Student: The target is 3-hydroxyacyl-CoA dehydrogenase type-2, with this sequence: MSAVCRSVKGLVAIITGGASGLGLATAERLVGQGATAVLLDVPSSDGEAQAKKLGKNCAFAPADVTSEKDVQAALTLAKEKFGRVDVAVNCAGIAVAVKTYNLKKSQAHTLEDFQRVINVNLIGTFNVIRLVAGEMGQNEPDQGGQRGVIINTASVAAFEGQVGQAAYSASKGGIVGMTLPIARDLAPMGIRVMTIAPDILG

The starting 84-residue minibinder is: MKKLTFIAGDIKQTVEFDDKNSIKDILVEVLVIAMEALFVSRDGKGKKSPEEELDDVVDDFVKELKKLFKDDPNPKITVKKSKL

Computed backbone of the complex, before any changes:
């Protein structure tokens, strides 16, 4: 049995929010190191052009992360084009800066804006996790019994949110909070889960 | 100072460090390190606990931070570990 290197070479990753920002930069790095990346992002994004730039080891899957149909189509694309899914990186998200109550305007934060942030950040992340787990479950386990890895992005705002961040902080706190039960659910399948909460960019 | 908190199982570790470089580049490196460490465990197929896997990711990240701060013989990097 050959030694197993710590390397991303040959892995197939699905990256939400992959057409821009952290998600795109992660995809670029992975492809540069010999991995394959499927960029999940909205149809209006630059994802198709970015996937074309990255070449044969990258594809664009237009998807709303809150849509089961869209996410399932992205997984089917990954399977048909690259044969498997090994990694999911959840970088998709939105932020708003809206006070709970604005005294000068006599306006409460709308529930619609709050729900939109929760839907994209928290529900969208869970939707991707639950569907990706099904695809990873079809992989042959490796030498250590592993079938896949899921990495979520939260934020320090999950712990130390600021004025105007109630919805954002709640969504990222939810990602932190669901990490343990999801990890427990998926451990028997050989799927590992980690959440990373970066500081707000200064 | 910037913070990155890593969460696996019921354990979290927070790394604090001086932000002298682009935080975007650091975050990309963190994601790649996490994939590498979590995806492949080579100690004779030994099964690692979530705590041990988290230790590996954080140790690897701290090593990469020290490379980024190569001109500082004592970079200010601290790690705090706790349960959720």
């Amino acid at each position: 049995m050959s030694a197993v290197c710590r390397s991303v070479k040959g892995l197939v990753a699905i990256i939400t929010g992959g057409a821009s920002g952290l998600g795109l930069a992660t995809a670029e790095r992975l492809v540069g190191q010999g991995a394959t990346a499927v960029l999940l992002d909205v149809p209006s994004s630059d994802g198709e052009a970015q996937a074309k730039k990255l070449g044969k080891n990258c594809a664009f899957a237009p998807a709303d992360v809150t849509s089961e149909k869209d996410v399932q189509a992205a997984l089917t694309l990954a399977k048909e084009k690259f044969g498997r899914v090994d990694v999911a990186v959840n970088c998709a998200g939105i932020a708003v800066a809206v006070k709970t109550y604005n005294l000068k305007k006599s306006q409460a934060h709308t529930l619609e804006d709050f729900q939109r942030v929760i839907n994209v950040n928290l529900i969208g992340t869970f939707n991707v996790i639950r569907l990706v787990a099904g695809e990873m479950g079809q992989n042959e386990p490796d030498q250590g019994g592993q079938r896949g890895v899921i990495i979520n992005t939260a934020s320090v705002a999950a712990f130390e949110g600021q004025v105007g961040q109630a919805a954002y902080s709640a969504s990222k706190g939810g990602i932190v909070g669901m990490t343990l039960p999801i990890a427990r659910d998926l451990a028997p399948m050989g799927i590992r889960v980690m959440t990373i909460a970066p500081d707000i960019l200064g | 100072m910037k913070k990155l908190t890593f969460i696996a199982g019921d354990i979290k570790q927070t790394v604090e460090f001086d932000d002298k470089n682009s935080i975007k580049d650091i975050l990309v490196e963190v994601l790649v390190i996490a994939m590498e460490a979590l995806f492949v465990s080579r100690d004779g197929k030994g099964k690692k606990s979530p705590e041990e896997e988290l230790d590996d990711v954080v140790d690897d990240f701290v090593k990469e931070l020290k490379k980024l701060f190569k001109d500082d013989p004592n970079p200010k990097i601290t790690v705090k570990k706790s349960k959720l």

Where do they meet?

Tutor: The binder's first strand pairs with the target's backbone around T195 to D199. Its first helix lies across a hydrophobic surface that includes target L22, L30, V87 and V89, and its second helix passes target R192 and M194. All structures and outcomes here are computed, with no lab measurement behind them. Each candidate is compared with the template, the best design so far.

Student: Take K to R at position 2 and M to I at position 35. Predicted gain, loss, or wash?

Tutor: A predicted gain, so this becomes the template. Binder I35, in the first helix, packs against target L30, V87 and I151, as methionine does, while R2 only grazes the target. A stiffer, branched side chain may suit that hydrophobic patch, but the contacts show no clear cause.

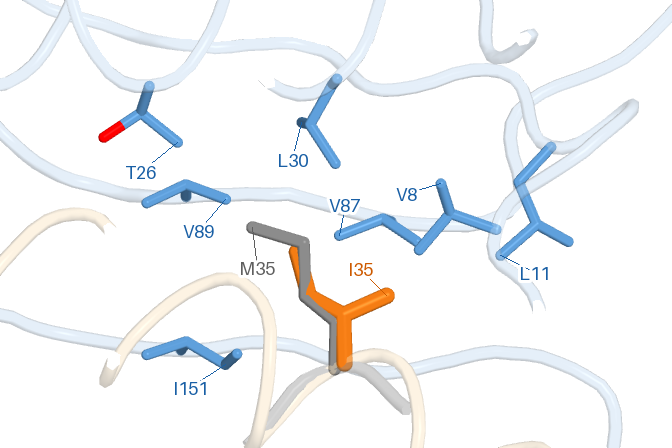
M to I at binder position 35 near target L30, V87 and I151, with the old side chain gray, the new one orange and target residues blue. Each close-up shows one of several predicted models, with close polar atoms joined by dashes; the text goes by what most predictions agree on, which may be fewer bonds.

Student: Assume I to T at position 7, I to D at 23, V to I at 40 and K to A at 47. Is binding predicted to drop?

Tutor: Yes, sharply. Binder T7 keeps the strand's backbone pairing but loses isoleucine's packing on target V176, T179 and T195. Binder D23 also puts a charge against hydrophobic target I200. Either could be costly.

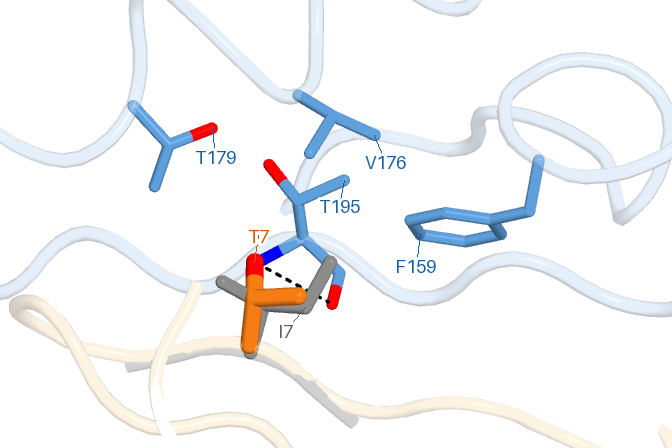
I to T at binder position 7, with target F159, V176, T179 and T195.

Student: With L to Y at position 4 and F to Y at 6, does the modelled hold change?

Tutor: Yes, it weakens greatly. These binder strand residues still touch target P198 and I196 respectively, and Y6 adds target M194. The extra bulk and hydroxyls may fit poorly, though the contacts alone don't explain the drop.

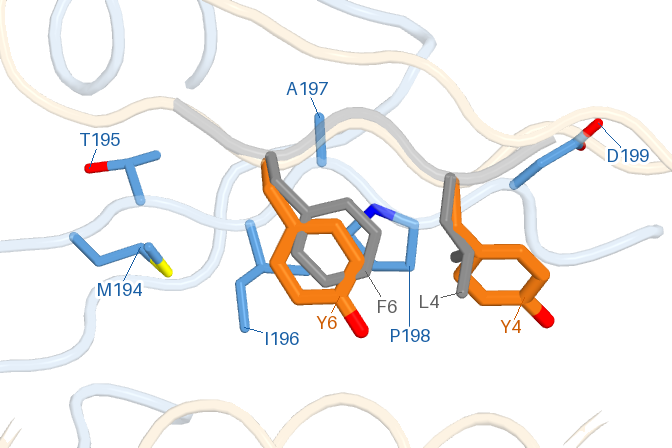
L to Y at binder position 4 and F to Y at 6, along target M194 to D199.

Student: Would K to R at position 3, V to L at 40, E to Q at 53 and V to H at 57 mature affinity?

Tutor: No, predicted affinity erodes. Binder R3 keeps the salt bridge to target E160. In the second helix, Q53 trades a salt bridge with target R192 for a hydrogen bond, and H57 leaves target M194 for R192. Losing valine's hydrophobic contact may contribute.

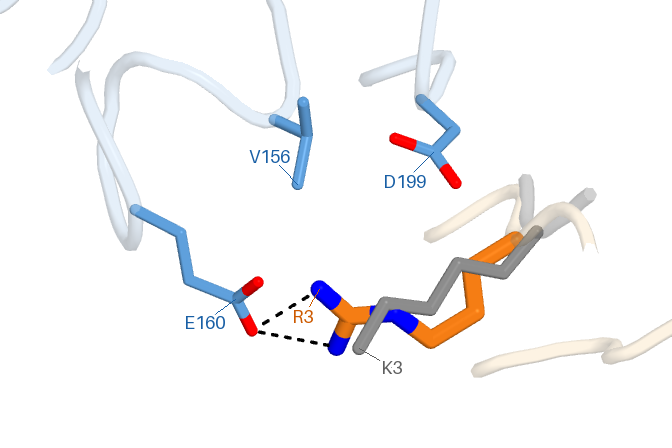
K to R at binder position 3, with target V156, E160 and D199.

Student: Is F to N at position 6, F to V at 39, S to D at 41 and D to F at 43 an improvement?

Tutor: No, it is a large predicted step backward. Binder N6 gives up target I196 for M194. Binder V39 keeps only target L11 from phenylalanine's broad contact, and loop residues D41 and F43 add little. Removing two interface rings together may leave too much hydrophobic surface uncovered.

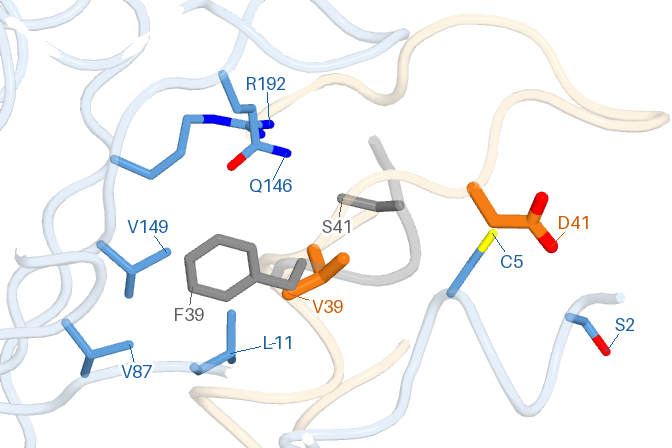
F to V at binder position 39 and S to D at 41, with target C5, L11, V87 and V149.

Student: Do D to E at position 10, V to R at 32, I to Q at 35 and R to A at 42 enhance binding?

Tutor: No, they reduce predicted binding, although binder E10 gains a salt bridge to target R184. Binder R32 brings a like charge to target R29, where valine packs, and Q35 puts a polar amide against target L30, V87 and I151. Both are plausible costs.

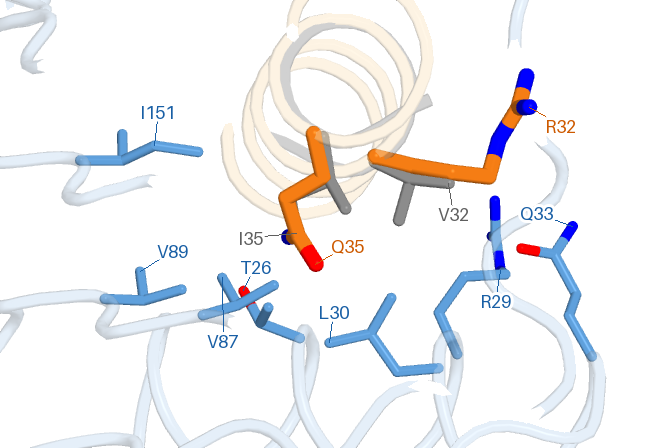
V to R at binder position 32 and I to Q at 35, with target R29, L30, Q33, V87 and I151.

Student: F to Y at position 6 with L to Y at 31: gain, loss, or wash?

Tutor: A predicted wash, so the template stays. Binder Y31, in the first helix, keeps leucine's contacts, adds target C91, I151 and I196, and hydrogen bonds to target T153. Binder Y6 shifts from target I196 to M194. The effects may cancel, or both may be small.

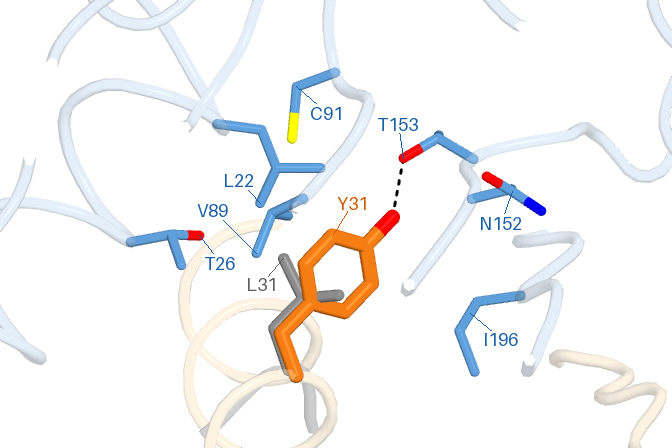
L to Y at binder position 31, with target L22, T26, V89, C91, T153 and I196.

Student: Suppose we introduce K to L at position 24 and E to L at 53. Is binding expected to fall?

Tutor: No, it is predicted to rise, and both substitutions enter the template. Binder L24 packs on target L22 and A25 without lysine's charge. Binder L53 loses the salt bridge to target R192 but still packs against it. Leucine plausibly suits both spots, since arginine has a hydrocarbon stem.

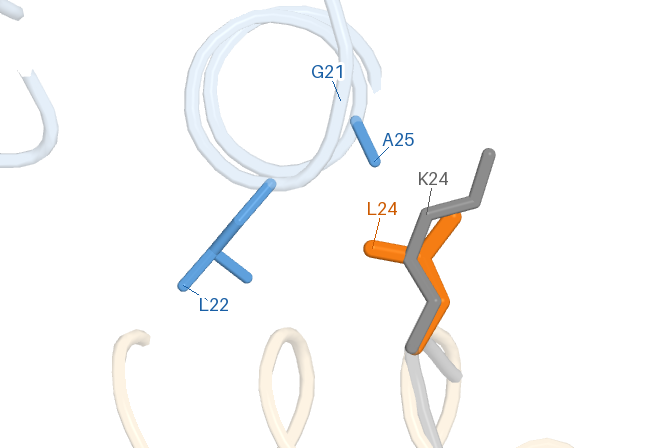
K to L at binder position 24, with target G21, L22 and A25.

Student: Does the binder hold on differently with R to N at position 2 and D to Y at 43?

Tutor: Yes, its predicted hold loosens. In the template, binder R2 hydrogen bonds to the backbone of target I200. The shorter N2 makes no lasting contact, and binder K3 loses a hydrogen bond to target D199, so the strand's tip may be less secure. Binder Y43 touches target V4, as aspartate does.

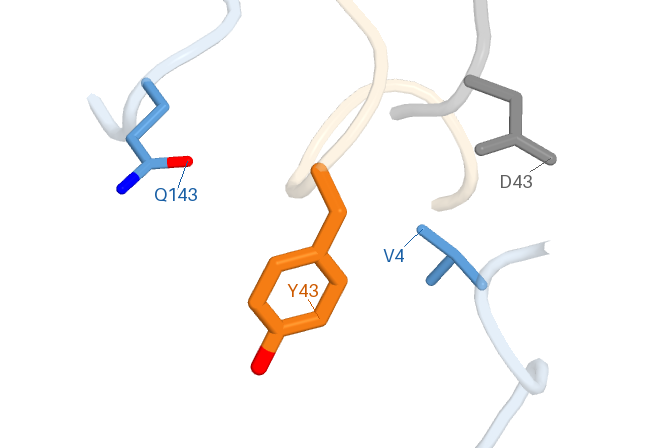
D to Y at binder position 43, with target V4 and Q143 and the old binder overlaid on the new pose.

Student: Are A to N at position 8 and L to N at 53 affinity-maturing?

Tutor: No, computed affinity declines. Binder N8, in the strand, presses a polar group against target M194, which alanine only brushes. Binder N53 loses most of leucine's contact with target R192. Both places may prefer nonpolar side chains.

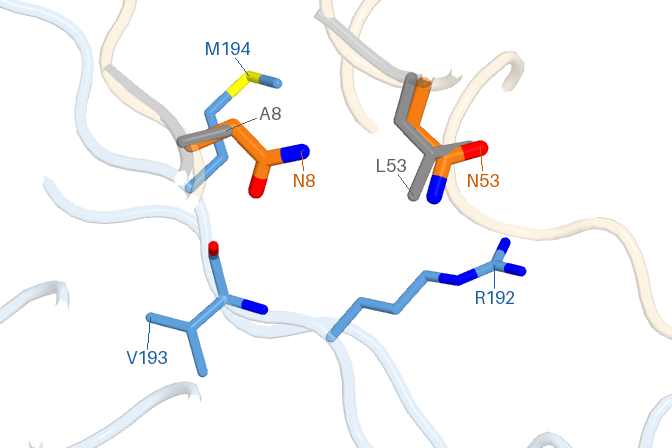
A to N at binder position 8 and L to N at 53, with target R192, V193 and M194.

Student: Do L to M at position 27 and R to I at 42 improve on the template?

Tutor: No, they are predicted to be on par, and neither is kept. Binder M27, another flexible hydrophobic residue, retains target L22 and P198 and adds I196. Binder loop position 42 makes no stable contact either way.

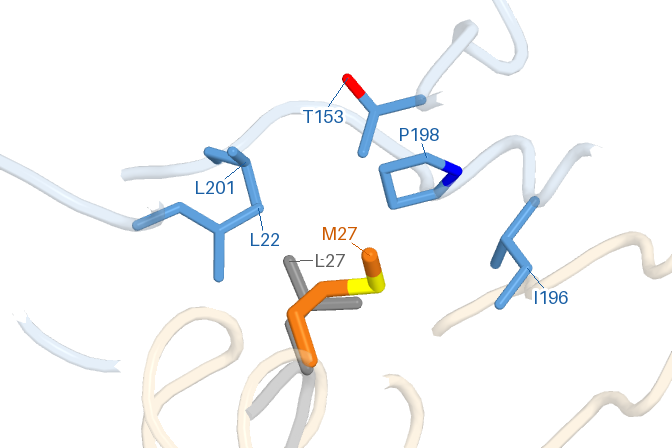
L to M at binder position 27, with target L22, I196 and P198.

Student: Is binding enhanced by L to F at position 31, A to V at 37, F to V at 39 and D to E at 56?

Tutor: Yes, predicted binding strengthens, and all four join the template. Binder F31 keeps target L22 and V89, loses T26, and gains I151, T153 and I196. Filling that hydrophobic pocket is a likely contributor, though it isn't isolated. Binder V39 retains just target L11 and V149, so a ring there appears dispensable. Binder V37 and E56 make little or no contact.

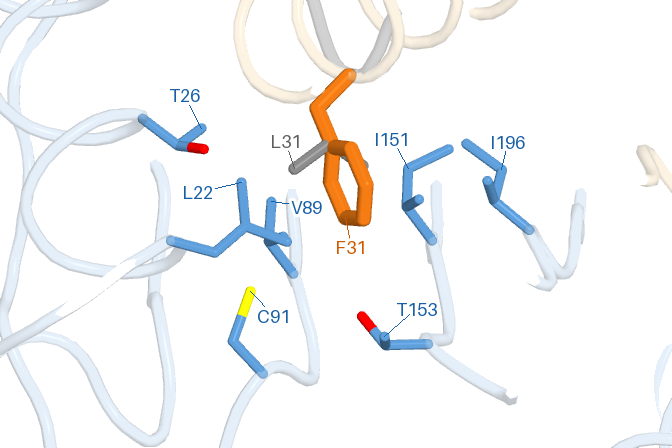
L to F at binder position 31, with target L22, V89, I151, T153 and I196.

Student: And T to L at position 5 with K to H at 45: gain, loss, or wash?

Tutor: A wash in the prediction, so neither is retained. Like threonine, binder L5 packs on target F159 and pairs with target A197 through the backbone, which needs no particular side chain. Binder H45 loses only a glancing contact with target G144.

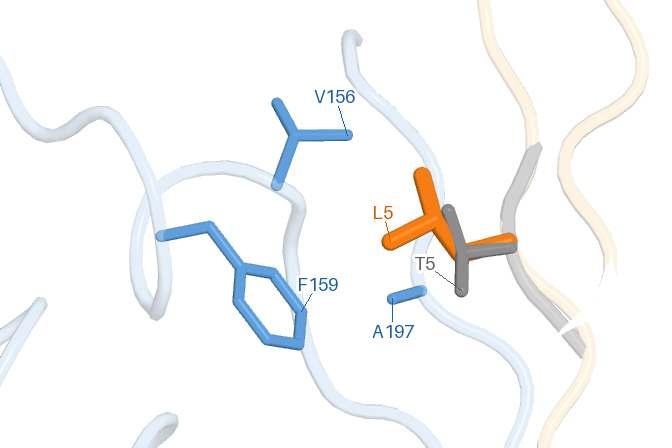
T to L at binder position 5, with target V156, F159 and A197.

Student: Assume L to F at position 4, V to F at 30, F to L at 31 and V to I at 39. Does predicted binding drop?

Tutor: Yes, it is predicted to drop. Binder L31 regains target T26 but loses I151 and T153, consistent with the ring being useful. Binder F4 and F30 add bulk without new partners, still touching target P198 and I196 respectively, while binder I39 adds only target G148.

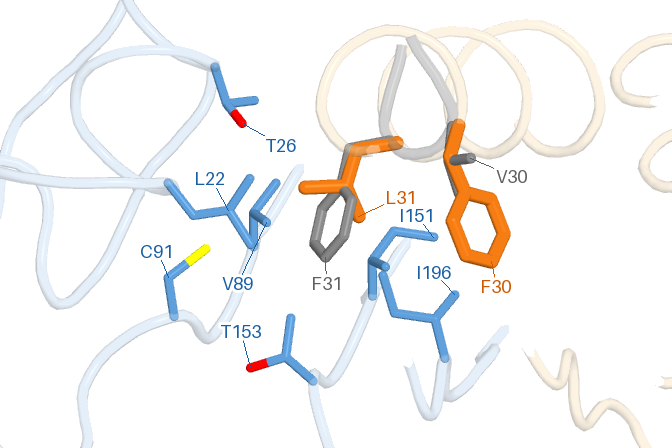
F to L at binder position 31 and V to F at 30, with target L22, T26, I151, T153 and I196.

Student: If we swap in K to R at position 3 and E to M at 29, does the hold change?

Tutor: Not really. It is modelled as about the same, and the template stands. Binder R3 preserves the bridge to target E160. Binder M29 gives up the one to target R29, which suggests that pairing matters little.

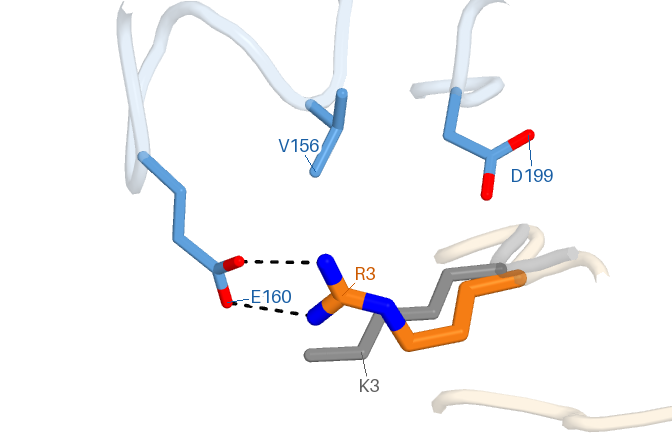
K to R at binder position 3, beside target V156, E160 and D199.

Student: Would R to Y at position 42 and G to S at 46 count as affinity maturation?

Tutor: No, predicted affinity stays flat, and both are dropped. Binder Y42 removes a like charge near target R6 but only skims target Q143 and G144. Binder S46 loses glycine's faint contacts. This loop seems peripheral.

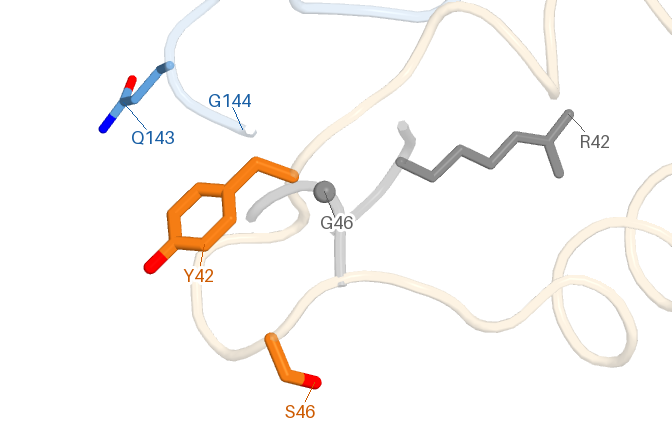
R to Y at binder position 42 and G to S at 46, with target Q143 and G144 and the old binder overlaid on the new pose.

Student: Which design comes out best overall?

Tutor: The current template, which has a confidently modelled interface and is predicted to bind far better than the start. It carries R2, L24, F31, I35, V37, V39, L53 and E56, and reads: MRKLTFIAGDIKQTVEFDDKNSILDILVEVFVIAIEVLVVSRDGKGKKSPEELLDEVVDDFVKELKKLFKDDPNPKITVKKSKL

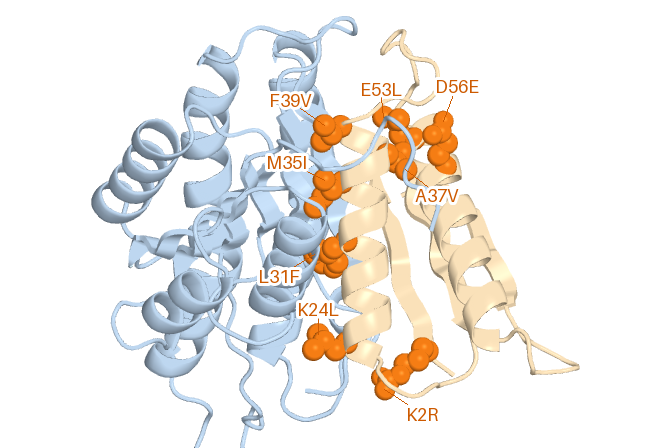
The final complex, with the target pale blue, the binder pale orange and side chains that differ from the start as orange spheres.

Student: So what does this target want from a binder?

Tutor: The predictions favor a strand paired with target T195, A197 and D199, carrying hydrophobic binder L4, F6 and I7 and a positive residue at position 3 for target E160. On the first helix, they favor L24 against target L22 and A25, L or M at 27, F31 in the pocket by target V89 and I151, and I35 against target L30 and V87. On the second, they favor nonpolar L53 and V57 against target R192 and M194.

Candidates fare worse with rings at binder position 4, polar residues at 7, 8 or 35, amides at 53, or a positive charge facing target R29. Since substitutions always come in groups, each of these preferences is an inference.